# Side chains at the interface between a minibinder and a carrier domain

The target was a carrier domain-containing protein from Ellagibacter isourolithinifaciens. Its site was mostly helical, with a largely nonpolar surface bordered by acidic residues.

Target sequence: MDRLLAAKRGASLVCEEFESDRAAGKLDEPRVESLVRRFILAKFRLDEKEAEPAGDNLEKLAQASLAKMLKIAPDLVKSEDKAANCDGADSATVKQALMIMALQKEFHVQLDCFRAGLCHSVGELAALVWQATR

Starting minibinder, 93 residues: SSSSSFARSLFELILFIVARRVKRAKKRFKISEEEIKAIFLQYLSKAFNIAKAFLASSSSSSSSDDDDAAAAFNIDDNEDVIEKLLRSVLKED

A model of the two together, with the target as the first chain:
């Protein structure tokens, strides 16, 4: 048996839980936020310890994911005040956008790209997902 | 027409995320309108090129290396499209 099959992708497991709770009428906003956070961390390949410095901030979570993937010193990503000088910011932006696209596909919800793209936090994005399920 | 426009939605999301970041930079730094537009276009061009490279590589499933794609900026080829998207998204009248 393939270990990839036994490990199951963490994001897919979250989506199964979301659909099950949705079908049973058991979703509420805190539950959706918890599921969305778990999905984001899975897509970004972060555990909670790695995500802790970023808190709930979507941009910082994407930056942490990128830094981990590249195995580079965080100083290349920590130039938060110089948007024009941060090359990693472009890749982090794409990772955030791809995560939002995956969220729509896997959770079977439609999110307004304008509102979703302007979210600063996991909580704001999860609120959009919660509204899309009502 | 295609029922799902993944690439279109991806680029729209990128546009809006970049717009949010540039607005934050404008608020945090005293940057002129001309500088804001230049920074916006630079960020957008870099992010679009990365996204294009991702989309091109997704059909082959080799997605771990993207350093050359990040260096291949062609902002001049996309100025008209980018300007229209900027006006549509920001609505800064």
């Amino acid at each position: 048996m393939d270990r990839l099959l036994a490990a199951k992708r963490g994001a897919s497991l979250v989506c199964e839980e979301f659909e099950s709770d949705r079908a049973a009428g058991k979703l509420d906003e805190p539950r959706v936020e918890s599921l969305v956070r778990r999905f984001i961390l899975a897509k970004f390949r972060l555990d909670e310890k790695e995500a802790e410095p970023a808190g709930d901030n979507l941009e910082k979570l994407a930056q942490a994911s990128l830094a981990k993937m590249l195995k580079i010193a965080p100083d290349l990503v920590k130039s938060e005040d110089k948007a024009a000088n941060c090359d990693g910011a472009d890749s982090a932006t794409v990772k955030q956008a791809l995560m939002i696209m995956a969220l729509q596909k896997e959770f079977h919800v439609q999110l307004d790209c304008f509102r979703a793209g302007l979210c600063h936090s996991v909580g704001e994005l999860a609120a959009l997902v919660w509204q899309a399920t009502r | 027409s295609s029922s799902s426009s993944f690439a279109r939605s991806l680029f729209e999301l990128i546009l809006f995320i970049v717009a949010r970041r540039v607005k934050r930079a404008k608020k945090r730094f005293k940057i002129s309108e001309e500088e804001i537009k230049a920074i916006f276009l630079q960020y957008l061009s870099k992010a679009f090129n990365i996204a294009k490279a991702f989309l091109a590589s997704s059909s082959s499933s080799s997605s771990s290396d993207d350093d050359d794609a990040a260096a291949a900026f062609n902002i001049d080829d996309n100025e008209d499209v980018i300007e229209k998207l900027l006006r549509s998204v920001l609505k800064e009248d």

In the starting model, binder helix 1 laid F6, L10, L13, F16 and I17 along a target surface that included A97, L98, I100, M101, C113 and F114, while its R21 and R24 paired with the target's E59. Binder helix 2 met the target's A89, D90, S91, V94 and L98.

All structures and binding outcomes here were computed predictions rather than measurements. Each step added mutations to the best design so far and was compared with it.

## The two main binder helices

In step 1, the binder carrying L13->R + F54->Y was predicted to underperform the starting design. Binder L13 had nestled among the target's A97, I100, M101 and C113, and F54 had rested on target L98. The variant could not be placed reliably, so its contacts were unknown. Burying a charge among nonpolar groups is costly, which made arginine the likelier cause, but the mutations were not separated. The starting design was kept.

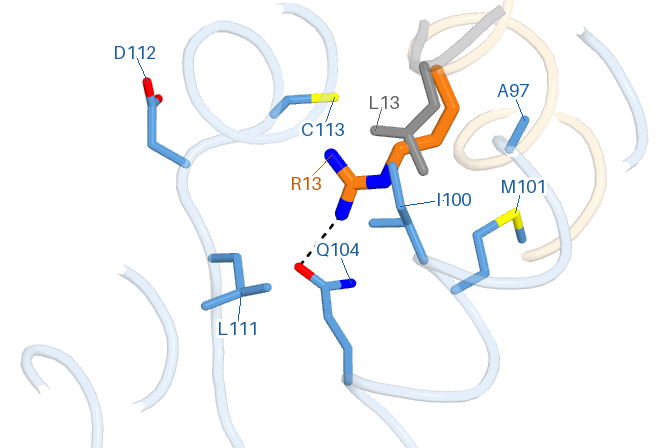
L13->R near target A97, I100, M101 and C113, with the old side chain in gray, the new one in orange and target residues in blue. Throughout, dashed lines are the polar contacts of just the one model drawn; the text follows the consensus of the predictions, so the two can differ.

In step 2, the Y43->S variant had far better predicted recognition of the target. On helix 2, Y43 had leaned on the target's A89 and D90, whereas serine only grazed N85 and D90. Binder R21 gained a salt bridge to target D90, and binder R24 lost its bridge to target E59. Removing the bulky ring may have let the arginine reach the aspartate. This became the best design so far.

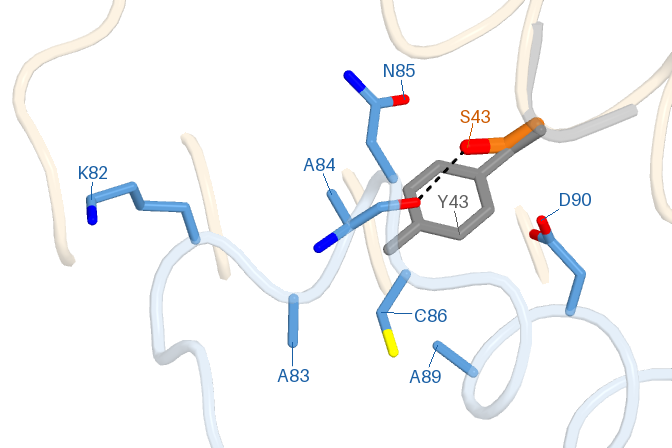
Y43->S beside target N85, A89 and D90.

In step 3, L10->H + L13->Y sharply reduced predicted affinity and was discarded. Binder L10 had covered target A97 and L98, while L13 sat among A97, I100, M101, C113 and A116. No dependable binding arrangement emerged for the variant. Rigid rings with polar groups probably suited this nonpolar surface poorly, though their separate effects were unknown.

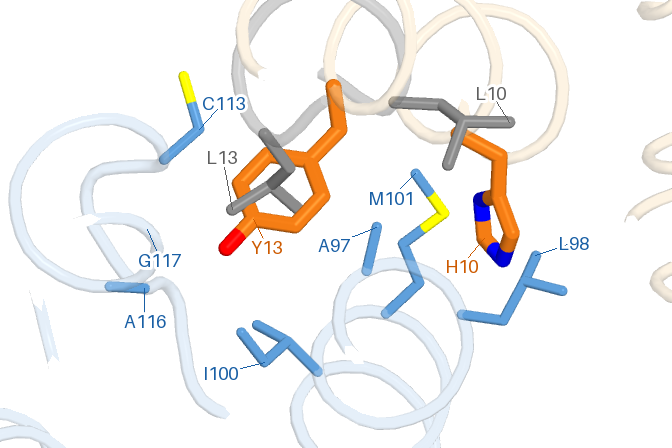
L10->H + L13->Y among target A97, L98, I100, M101 and C113.

## The rim of the interface

In step 4, the binder with F29->H roughly matched the best design so far in predicted binding. The phenylalanine, on helix 1, had only brushed target D81, and histidine formed a hydrogen bond to that residue's backbone. Such a bond at the rim may gain little, since water offers similar partners. F29 was retained.

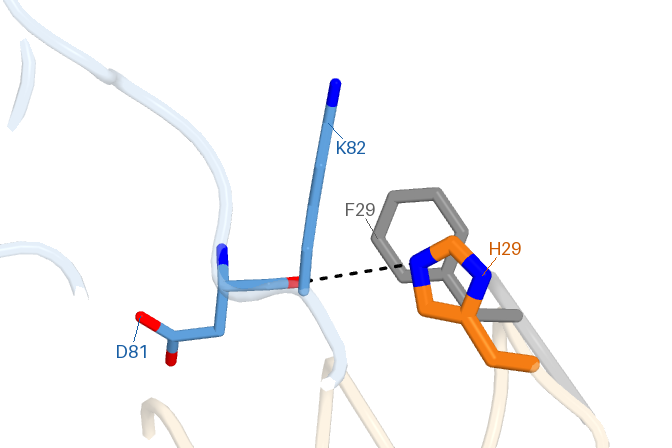
F29->H near target D81 and K82.

In step 5, the F54->S variant left predicted recognition intact. The binder's ring had lain against target L98, which serine hardly reached. Losing so much nonpolar surface without a clear penalty suggested that this helix 2 contact contributed little. The mutation was not adopted.

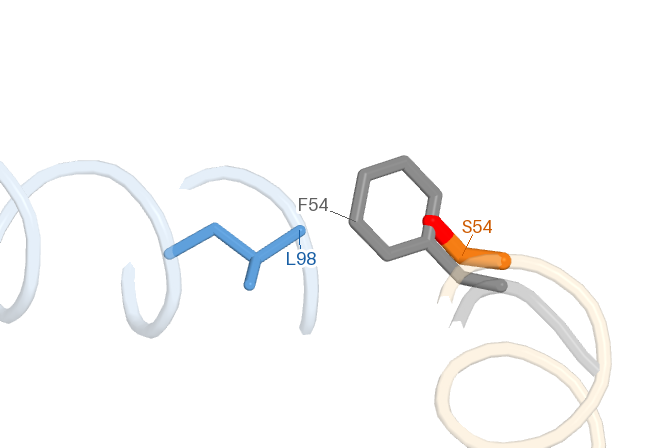
F54->S next to target L98.

## The nonpolar stretch around target A97 and L98

In step 6, L10->M was about neutral for predicted affinity. Methionine preserved the leucine's contacts with target A97 and L98 and also reached M101. A flexible nonpolar chain seemed an adequate substitute, although its extra reach brought no clear benefit. L10 stayed.

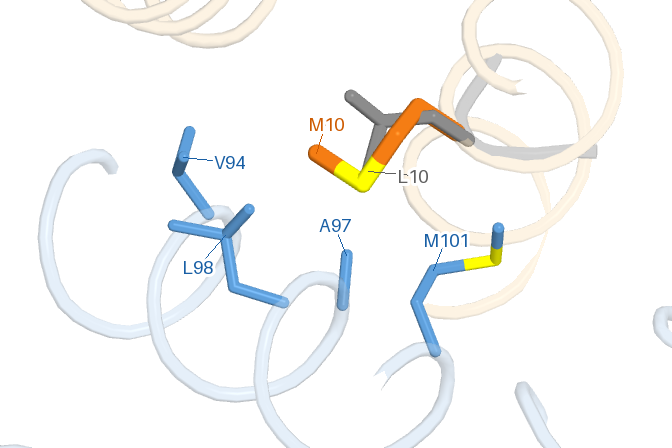
L10->M against target A97, L98 and M101.

In step 7, the binder carrying L10->Y + F16->M was predicted to fall far short of the best design so far. Tyrosine still met target A97 and L98. Binder F16 had covered target C113, F114 and G117, while methionine gave up C113 and reached L118 instead. Binder E12 also lost target C113, and binder I50 lost target S91, although the bridge from binder R24 to target E59 returned. These scattered changes suggested that the binder had shifted in its seat. The pair was dropped.

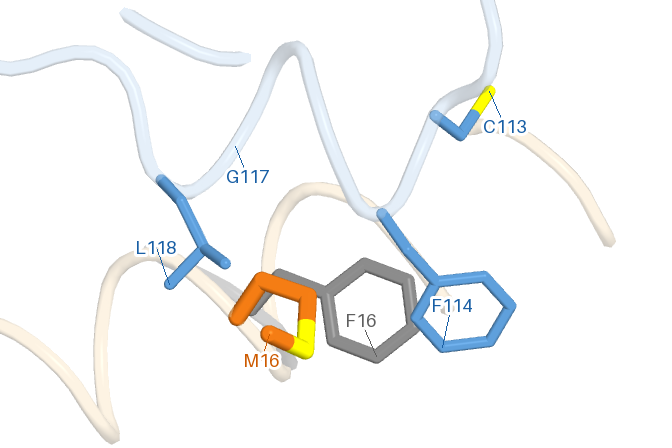
F16->M beside target C113, F114, G117 and L118.

In step 8, with L10->Y alone, predicted recognition was poorer. Tyrosine kept target A97 and L98 and added V94, so lost contacts did not explain the result. Its rigid ring or hydroxyl may have fitted badly where leucine and methionine were accepted. The decline was smaller than in step 7, implying that F16->M had added a cost of its own there. L10 was kept.

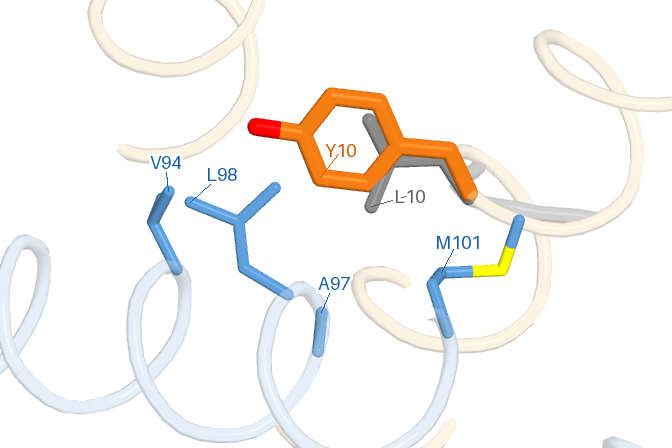
L10->Y against target V94, A97 and L98.

In step 9, F54->L made little difference to predicted affinity and was not carried forward. Leucine lightly touched target V94 and L98, replacing the ring's firmer contact with L98. As with serine, the binder appeared to cope without an aromatic group here.

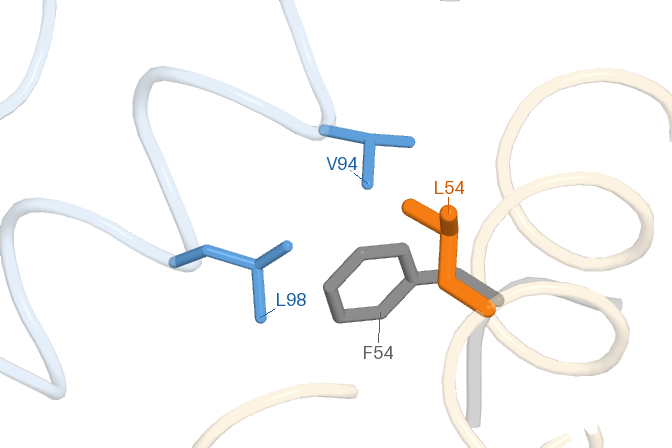
F54->L near target V94 and L98.

## Along helix 1 and the neighboring helix 2

In step 10, the binder bearing L10->I + R20->H underperformed the best design so far in predicted binding. Isoleucine met target M101 in place of A97 and L98. Binder R20 had formed a salt bridge with target E59 and hydrogen bonds to Q96 and the backbone of C119. Histidine lost these, though it stayed against target L118 and H120 and hydrogen-bonded to the latter. Binder R21 gained a hydrogen bond to the backbone of target A89.

Histidine, shorter and mostly uncharged, probably could not replace the arginine's network, but the altered packing at position 10 could equally have been responsible. Neither mutation was kept.

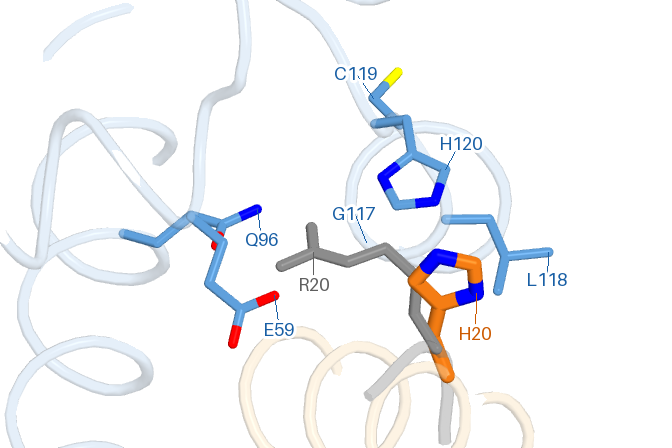
R20->H among target E59, Q96, L118, C119 and H120.

In step 11, the I17->L variant showed weaker predicted recognition and was set aside. Both side chains touched target T93, Q96, A97 and G117. However, binder R20 lost its contact with target L118, while binder R24 regained its bridge to target E59. The two isomers differ in where they branch, so the shape of isoleucine may have seated helix 1 better against these mostly small residues.

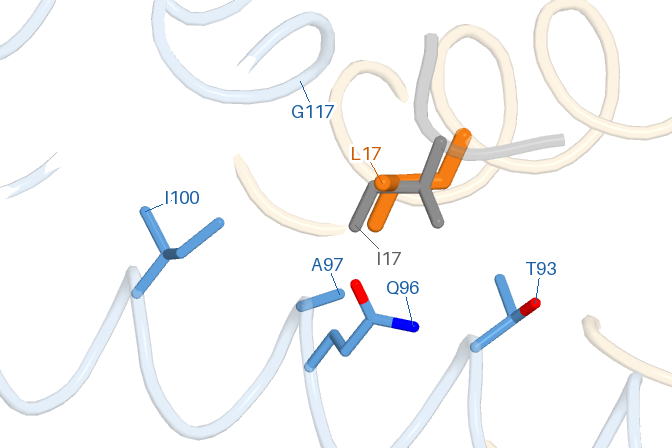
I17->L against target T93, Q96, A97 and G117.

In step 12, F29->E + F54->M left predicted affinity about the same. Binder position 29 traded a glancing contact with target D81 for one with K82, without forming a salt bridge. Methionine at position 54 rested on target V94 as well as L98. Both positions again looked permissive, and the best design so far was unchanged.

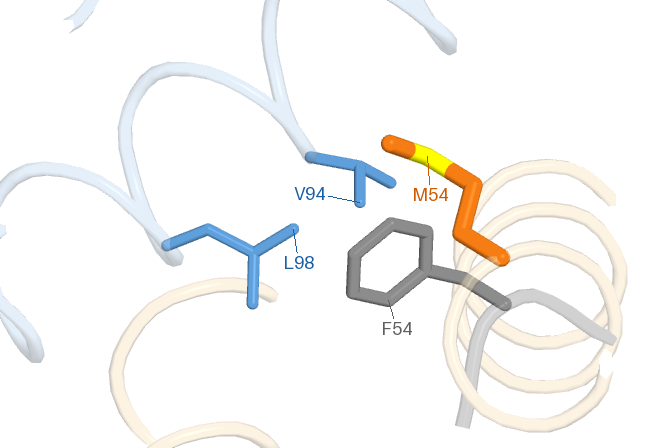
F54->M beside target V94 and L98.

In step 13, the binder with L13->M was predicted to bind less well than the best design so far. Methionine kept target A97, I100, C113 and A116 but lost M101, and binder E12 came away from target C113. The replacement was still nonpolar, so this pocket probably favored the compact, branched shape of leucine. That reading also fitted steps 1 and 3, and L13 remained.

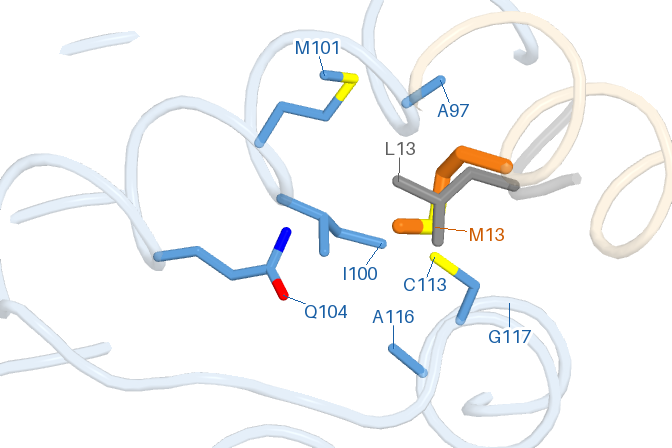
L13->M among target A97, I100, M101, C113 and A116.

## The flanks near target M101, F114 and D90

In step 14, the F6->Y + F54->Y variant had better predicted recognition. Binder Y6 lay on target M101 and Y54 on target L98, just as the phenylalanines had, so the contacts did not explain the gain. Tyrosine can preserve ring packing while offering a hydroxyl to water, which may suit the edge of an interface. Neither mutation could be credited alone, but the result pointed further toward L13->R as the problem in step 1. Both tyrosines were carried forward.

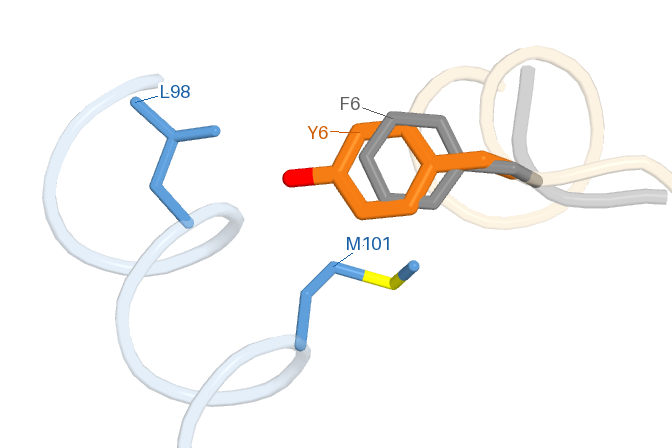
F6->Y near target L98 and M101.

In step 15, S88->K enhanced predicted affinity. The serine, on binder helix 4, had made no consistent contact with the target, whereas lysine lay against target F114. Binder V89 now met target F114 and L118, and binder E92 also met F114. The long hydrocarbon stem of lysine can cover an aromatic ring while its charge stays in water, and the gain plausibly came from this whole segment joining the interface. This became the best design so far.

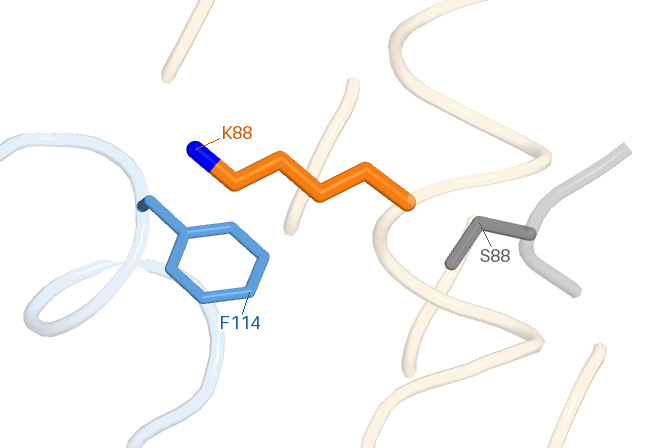
S88->K beside target F114, with the old binder laid onto the new pose.

In step 16, the binder carrying A47->S + D65->E was predicted to perform about as well as the best design so far. Like alanine, serine on helix 2 only skimmed target D90, T93 and V94. Position 65, on helix 3, had no lasting target contact in either form. Binder R20 lost its salt bridge to target E59 without a clear penalty, suggesting that this bridge alone was not decisive. The pair was not adopted.

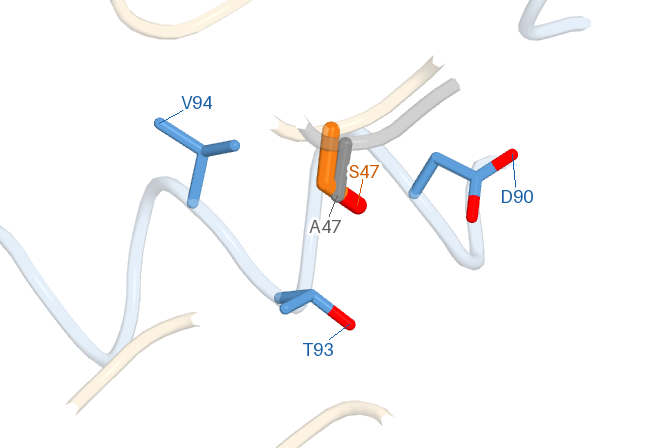
A47->S near target D90, T93 and V94.

## What this target wants from a binder

The best design overall came from step 15 and carried F6->Y + Y43->S + F54->Y + S88->K. It was predicted to bind far better than the starting design, with a confidently modelled interface.

Final sequence: SSSSSYARSLFELILFIVARRVKRAKKRFKISEEEIKAIFLQSLSKAFNIAKAYLASSSSSSSSDDDDAAAAFNIDDNEDVIEKLLRKVLKED

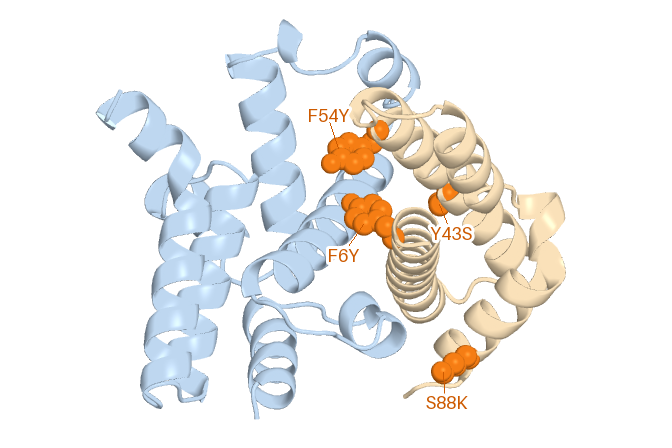
The final complex, with the target in pale blue, the binder in pale orange and the side chains that differ from the start as orange spheres.

The predictions favored a closely fitted nonpolar face on binder helix 1: leucine or methionine at position 10 over target A97 and L98, leucine at 13 between target I100, M101 and C113, phenylalanine at 16 by target F114, and isoleucine at 17 by target T93 and G117. Beside this face, binder R20 and R21 supplied long, charged side chains for the target's E59, D90 and nearby hydrogen-bonding groups, although neither was tested alone.

Around that core, the predictions favored a small serine at binder position 43, lysine at 88 against target F114, and tyrosines at 6 and 54 as a pair. Positions 29 and 54 tolerated varied chemistry. They argued against tyrosine at 10 or 43 and, less directly, against charged or bulky polar groups at 13. Even conservative swaps at 13 and 17 lowered predicted binding, so shape appeared to matter there as much as nonpolar character.